The target is an MqsR family toxin of a type II toxin-antitoxin system.

Target sequence: MLNLEIPNDALVMLQKLMDENKFEFAPRSKSHVISSLAKVIIENLTINDFKEFGFDHNGSRDLVFIFISDDDVQYYIKFKFLNNGEIVKFISFHEVEYK

Starting antibody Fv, numbered sequentially along each chain: VH: QVQLQQSRAELARPGASVKMSCKASGYTFTDSSIQWVKQRPGQALEWIGYILPLANIRKNNQKFKDKATLTADKSSSTAYMQLSSLTSDDSAVYYCARVVNGIWYWGQGTTLTVSS VL: DIVLTQSPAILSVTPGDSVSLSCRASQSIYNQLHWYQQRSHESPRLLITYATELLSGIPSRFSGNGSGTDFTLNINSVETEDFGMYFCQQTYATPLTFGGGTKLEIK

Structure prediction before any mutation:
Amino acid sequence: MLNLEIPNDALVMLQKLMDENKFEFAPRSKSHVISSLAKVIIENLTINDFKEFGFDHNGSRDLVFIFISDDDVQYYIKFKFLNNGEIVKFISFHEVEYK
Amino acid sequence: QVQLQQSRAELARPGASVKMSCKASGYTFTDSSIQWVKQRPGQALEWIGYILPLANIRKNNQKFKDKATLTADKSSSTAYMQLSSLTSDDSAVYYCARVVNGIWYWGQGTTLTVSS
Amino acid sequence: DIVLTQSPAILSVTPGDSVSLSCRASQSIYNQLHWYQQRSHESPRLLITYATELLSGIPSRFSGNGSGTDFTLNINSVETEDFGMYFCQQTYATPLTFGGGTKLEIK
Repeated sequence: MLNLEIPNDALVMLQKLMDENKFEFAPRSKSHVISSLAKVIIENLTINDFKEFGFDHNGSRDLVFIFISDDDVQYYIKFKFLNNGEIVKFISFHEVEYK
Repeated sequence: QVQLQQSRAELARPGASVKMSCKASGYTFTDSSIQWVKQRPGQALEWIGYILPLANIRKNNQKFKDKATLTADKSSSTAYMQLSSLTSDDSAVYYCARVVNGIWYWGQGTTLTVSS
Repeated sequence: DIVLTQSPAILSVTPGDSVSLSCRASQSIYNQLHWYQQRSHESPRLLITYATELLSGIPSRFSGNGSGTDFTLNINSVETEDFGMYFCQQTYATPLTFGGGTKLEIK
């Protein structure tokens, strides 16, 4: 049984749910990536990409995870689990701007 | 079936560059990463890096940062790896691989021989 | 970088013997350890993913166990086609790394 409070277990579950198409994006964000790109980015994340976790500030106390894909193009990825780990909700998924 | 067909064996001089290819078939090329791996004779495999062809996003093992350049051509479903400033240490078999759900599907390898 | 240390380097056996191959990680990698077979002049062949999950089409005489730092590949009743090299690979952290391998050879 995965413990979704452990970053590695959260990453494994994220990757599983993406493969099963059990995800959604927060509405009306211009920073959304298309689903096919998101899936490939997520498939190749490793724990090196984990940055921090916290909780949702929008009235929820749900645990939130932040990853930054550390490639030549970096993506900021903020997500939480819904329905007791049955669905991923992306709060943010966008390119990190370089200086 | 998913297939990765790699380019033919290469013979090169020290200091030259070589570009080898990895042609994908049997799946949507942009749905997976293409991983690259080096194996010198009788030695362990070394991870070079990957490319995400959909957006040409790359990650390299720091060891190969200045040695290997990964590119992809979506129209031909082909990934490429260019090796520069060749030395005898670059003589090896190079594999490409596609990853789906943690499962690696390997090409047949391209042998590079660098001789003076 | 995460180092994977395989032992023994060479394992000489007779067909029908049962063997265990060891892979040890320099830090915990949870279950992010995968086992490959590589015969002479061939591409690596994935046998086991996530330490214990046998890939479809791989004979049931292969099994894997372990988590954290210590991992084992088991081969019950070695068959002649099983001789060759065996590598472990970790996907826990980049750079992805492979073990030095164990050569399984006929005694």

All structures and binding outcomes here are computed predictions, not measurements.

## Mutant 1

With heavy-chain D31E and light-chain Y30F, predicted affinity falls sharply. The aspartate only grazes target S36 and V40, while the tyrosine rests against target I6 and N8. Both edits are conservative, yet the mutant cannot be placed reliably on the target, and the old contacts do not explain why.

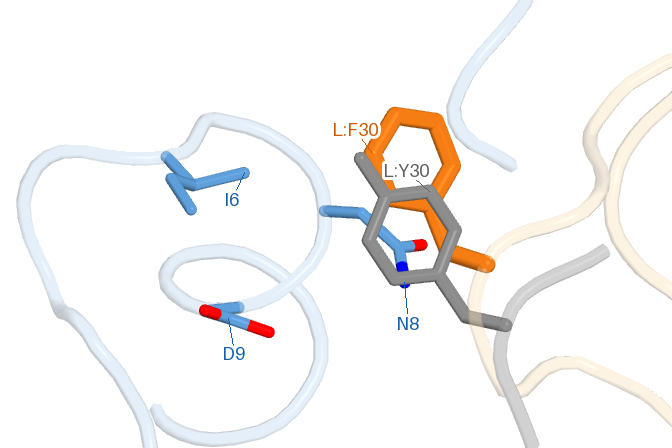
Light-chain Y30F, with the old side chain gray, the new one orange, and target I6, N8 and D9 blue. The close-ups each come from a single predicted structure, whose polar contacts are dashed; the text counts only contacts that most of the models share.

## Mutant 2

Heavy-chain S32L with L54W is expected to give a much weaker binder. S32 sits at the fringe of target V40, and L54 lies against the helical target residues S36 and L37. No dependable complex emerges. Added bulk may crowd this helix, though neither edit can be blamed alone.

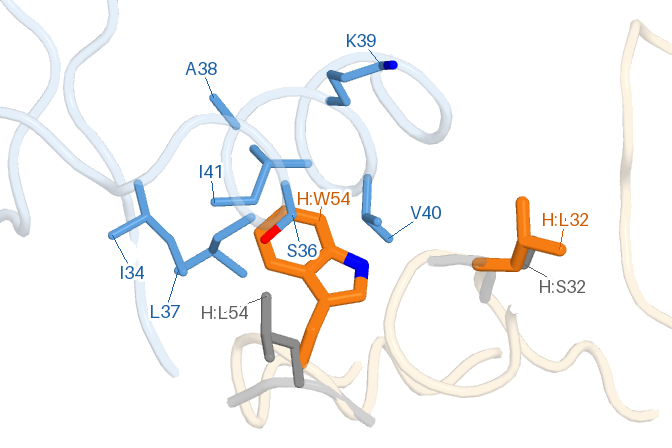
Heavy-chain S32L and L54W laid onto the earlier pose, beside target S36, L37 and V40.

## Mutant 3

Heavy-chain L54V and I57W together are predicted to be harmless. The valine keeps target L37 but lets go of S36. The tryptophan retains the isoleucine's contacts with target V73 and Y75, and trades D71 for L37 and D72. Other contacts come and go, apparently in balance, and the starting sequence remains the working design.

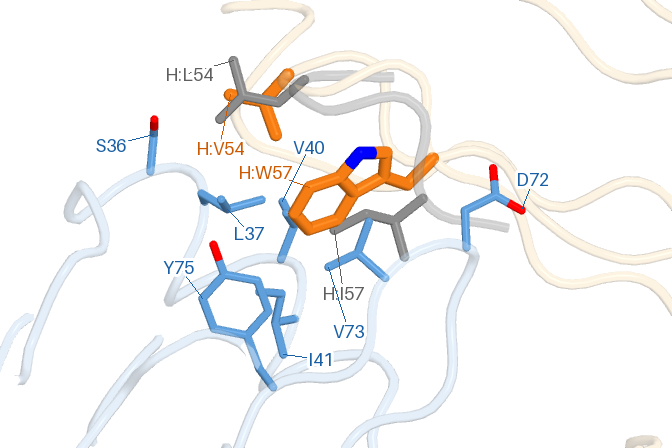
Heavy-chain L54V and I57W among target S36, L37, D72, V73 and Y75.

## Mutant 4

Combining heavy-chain S32D with light-chain L96N is predicted to be very harmful. The original residues only brush target V40 and T46, respectively, and the mutant's placement is uncertain. A charge beside valine could be costly, as could losing a leucine where the antibody chains usually meet.

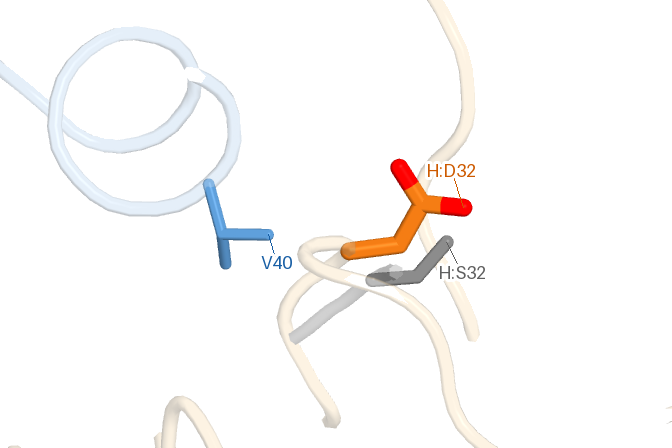
Heavy-chain S32D laid onto the earlier pose, near target V40.

## Mutant 5

Light-chain Y30K leaves predicted affinity about level. The ring's packing against target I6 and N8 gives way to a glancing contact with N8, and heavy-chain R58 loses its backbone-to-backbone hydrogen bond with target D72. The ring therefore seems dispensable, but the lysine is not adopted.

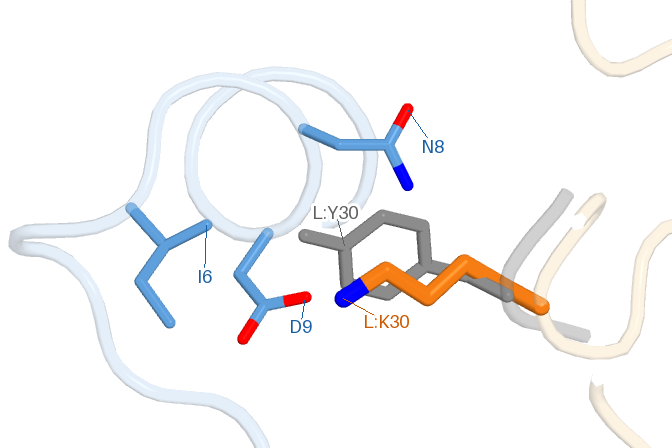
Light-chain Y30K beside target I6, N8 and D9.

## Mutant 6

After heavy-chain N101E, predicted affinity falls steeply. This CDR-H3 asparagine lies against target D19 and hydrogen-bonds to it, while its backbone bonds to target E43. The mutant has no trustworthy binding geometry. Glutamate probably brings repulsion, replacing a hydrogen-bond donor with a negative charge near these acids.

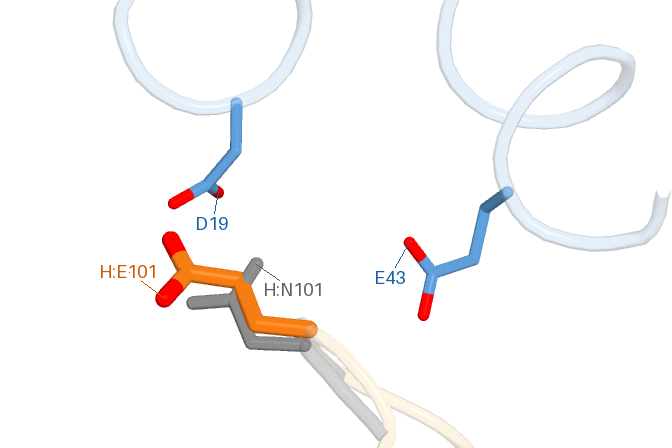
Heavy-chain N101E laid onto the earlier pose, with target D19 and E43.

## Mutant 7

The heavy-chain K59S mutant is expected to be a far weaker binder. The lysine donates a hydrogen bond to the backbone of target D70 and leans on D71. The new contacts cannot be read with confidence, but serine presumably lacks both the reach and the charge that suit this acidic loop.

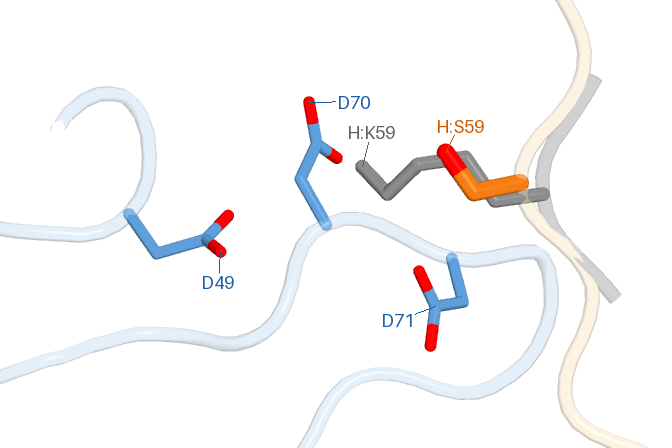
Heavy-chain K59S laid onto the earlier pose, near target D49, D70 and D71.

## Mutant 8

Heavy-chain N101D is predicted to be severely harmful. Aspartate nearly matches asparagine in shape but cannot donate a side-chain hydrogen bond to target D19, and again no convincing complex forms. Since acids of either length fare badly, charge is a likelier cause than size.

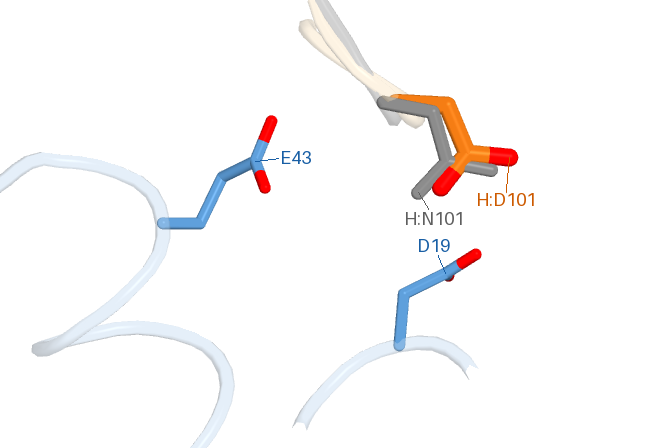
Heavy-chain N101D laid onto the earlier pose, with target D19 and E43.

## Mutant 9

With light-chain A93G, predicted affinity rises. The alanine skims target T46, I47 and N48, and the glycine only T46 and N48. The gains lie elsewhere: heavy-chain V99 settles against target E43 and light-chain N31 hydrogen-bonds to target N8, although light-chain Y92 leaves N8. Glycine's backbone freedom may let the antibody seat itself better. This mutant becomes the working design.

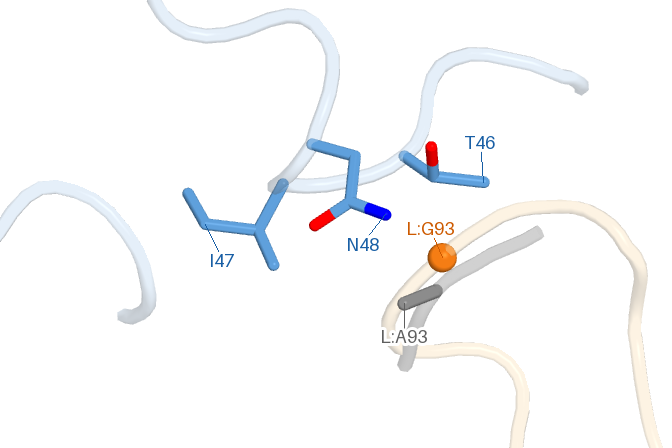
Light-chain A93G beside target T46, I47 and N48.

## Mutant 10

Heavy-chain R58H plus light-chain Y92E is expected to make a much weaker binder. Histidine keeps the backbone bonds to target D72, but a hydrogen bond and packing replace the salt bridge. Glutamate preserves the tyrosine's backbone bond and packing with target I47. Nearby, light-chain Y30 loses target I6, and light-chain N31 and Q32 lose their bonds to target N8. Either disturbance could matter, and both edits shift the binder's charge in the negative direction against an acidic target.

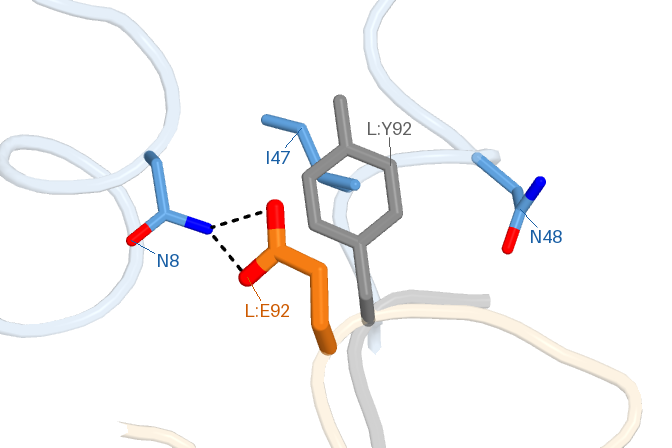
Light-chain Y92E with target N8, I47 and N48.

## Mutant 11

Heavy-chain I57L and V100H make little difference to predicted affinity. Leucine holds target D71 and V73 but loses Y75. Histidine, like the valine before it, stays peripheral to target E43, and it also grazes D19. Heavy-chain V99 slips off E43. These lost contacts seem affordable, but neither edit is kept.

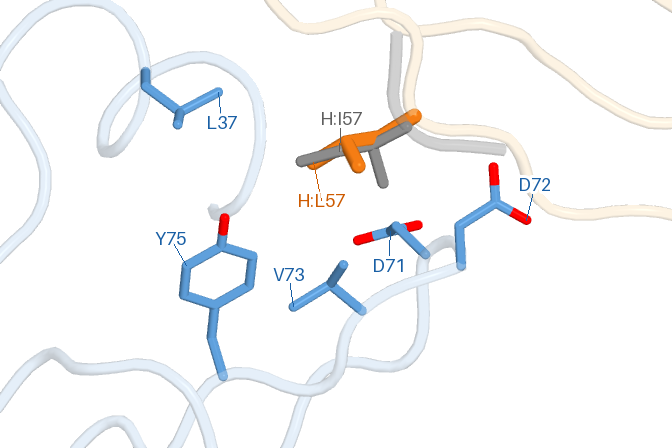
Heavy-chain I57L near target D71, V73 and Y75.

## Mutant 12

Heavy-chain G102Q is predicted to be harmless. Glutamine keeps the backbone hydrogen bond to target E43 and adds bonds to that residue's backbone and side chain, while light-chain Y50 meets target V12. The new bonds may only repay the cost of stripping water from polar groups. The working design keeps its glycine.

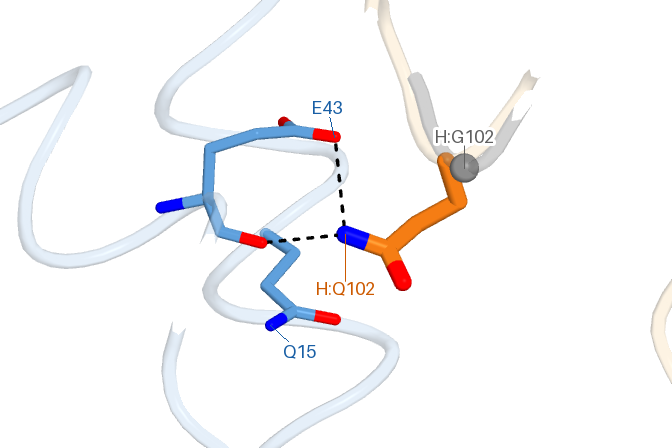
Heavy-chain G102Q beside target Q15 and E43.

## Mutant 13

When heavy-chain S33K accompanies G102N, predicted affinity falls a long way. The serine hydrogen-bonds to target N44, and the glycine backbone to target E43. What replaces these bonds is unclear, as the mutant has no reliable placement. Lysine may be too long for the serine's niche, but the asparagine could also contribute.

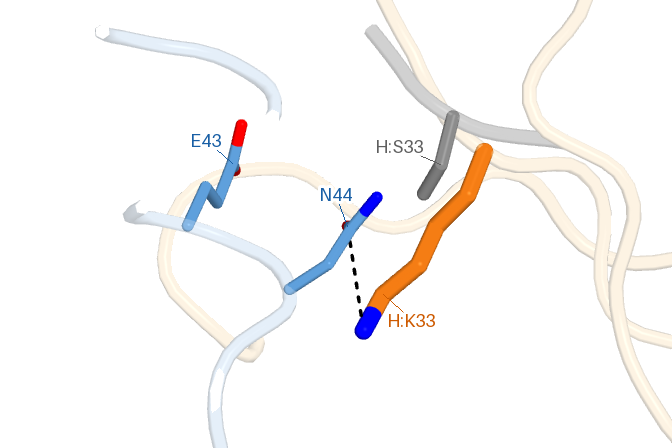
Heavy-chain S33K beside target E43 and N44.

## Mutant 14

Heavy-chain V99I with light-chain Y30T is predicted to be harmful. Isoleucine rests on target E43 as valine does, while threonine swaps the ring's packing on target I6 and N8 for a hydrogen bond to N8. The cost may be indirect, since heavy-chain N101 loses its backbone bond to E43 and light-chain N31 its bond to N8. The edits' shares cannot be separated.

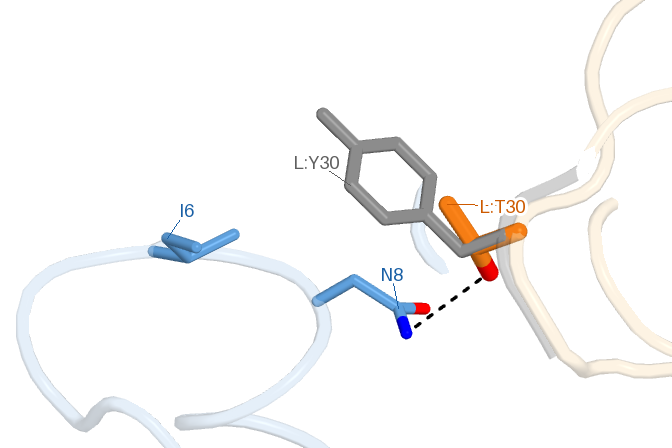
Light-chain Y30T with target I6 and N8.

## Mutant 15

The heavy-chain G102F mutant is expected to be a weaker binder. The ring lies against target Q15, but the backbone bond to target E43 disappears. Light-chain Y50 gains target V12 as light-chain Y30 loses target I6. Packing seems a poor exchange when nothing replaces the hydrogen bond to E43.

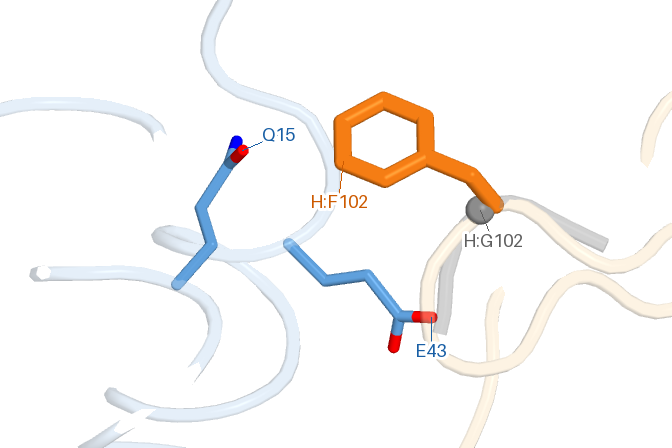
Heavy-chain G102F beside target Q15 and E43.

## Mutant 16

With heavy-chain D31P and L54I, predicted affinity falls heavily. D31 hardly reaches target V40, whereas L54 sits against target S36 and L37. No credible arrangement is found for the mutant. Proline might distort CDR-H1, or isoleucine might fit the helix poorly, although the similarly branched valine is tolerated in mutant 3.

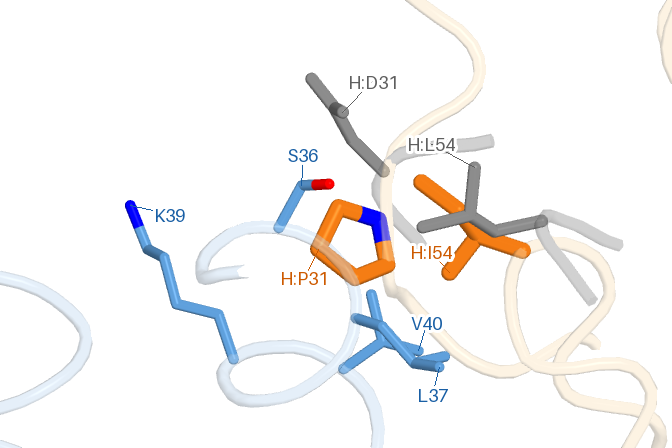
Heavy-chain D31P and L54I laid onto the earlier pose, near target S36, L37 and V40.

## Mutant 17

Heavy-chain V99K with G102Q is predicted to be helpful. Lysine replaces the valine's packing on target E43 with a hydrogen bond to its backbone. Position 102 gives up its own bond to E43 and merely brushes target Q15, while light-chain Y50 gains target V12. Because G102Q alone is neutral, the lysine appears to make the difference, perhaps aided by its charge, though it may need the glutamine alongside. Both edits enter the working design.

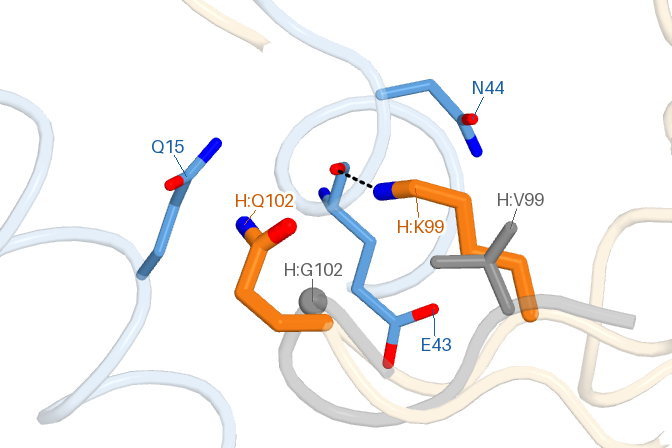
Heavy-chain V99K and G102Q with target Q15, E43 and N44.

## The final design

The best design carries light-chain A93G with heavy-chain V99K and G102Q. Its interface is modelled with confidence, and it is expected to be a much stronger binder than the starting antibody.

Final sequence: VH: QVQLQQSRAELARPGASVKMSCKASGYTFTDSSIQWVKQRPGQALEWIGYILPLANIRKNNQKFKDKATLTADKSSSTAYMQLSSLTSDDSAVYYCARKVNQIWYWGQGTTLTVSS VL: DIVLTQSPAILSVTPGDSVSLSCRASQSIYNQLHWYQQRSHESPRLLITYATELLSGIPSRFSGNGSGTDFTLNINSVETEDFGMYFCQQTYGTPLTFGGGTKLEIK

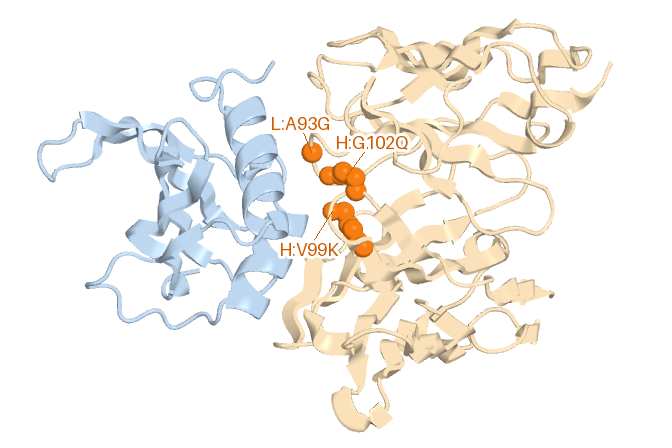
The whole final complex, with the target pale blue, the binder pale orange, and side chains that differ from the start as orange spheres.

## What this target wants

The predictions favor positive charge and hydrogen-bond donors opposite the target's acids. In the final complex, heavy-chain R58 and K59 form salt bridges with target D72 and D70, respectively, heavy-chain Y50 bonds to target D71, and heavy-chain K99 reaches the backbone of target E43. Neutral, polar heavy-chain S33 and Q35 hold target N44.

Hydrophobic contact comes from heavy-chain L52, L54 and A55 along the target helix from S36 to I41, and from heavy-chain I57 at target V73 and Y75, where other hydrophobic side chains are tolerated in paired edits. Light-chain N31 and Q32 offer amides to target N8, and light-chain Y50 and Y92 cover target V12 and I47. Glycine is favored over alanine at light-chain 93.

The predictions argue most clearly against serine in place of heavy-chain K59 and against an acid at heavy-chain 101, even though N101 is not among the final design's main contacts. Phenylalanine at heavy-chain 102 carries a smaller penalty. Edits at heavy-chain 31 to 33 also call for caution, since every mutant carrying one is predicted to be far weaker, albeit always with a second edit present.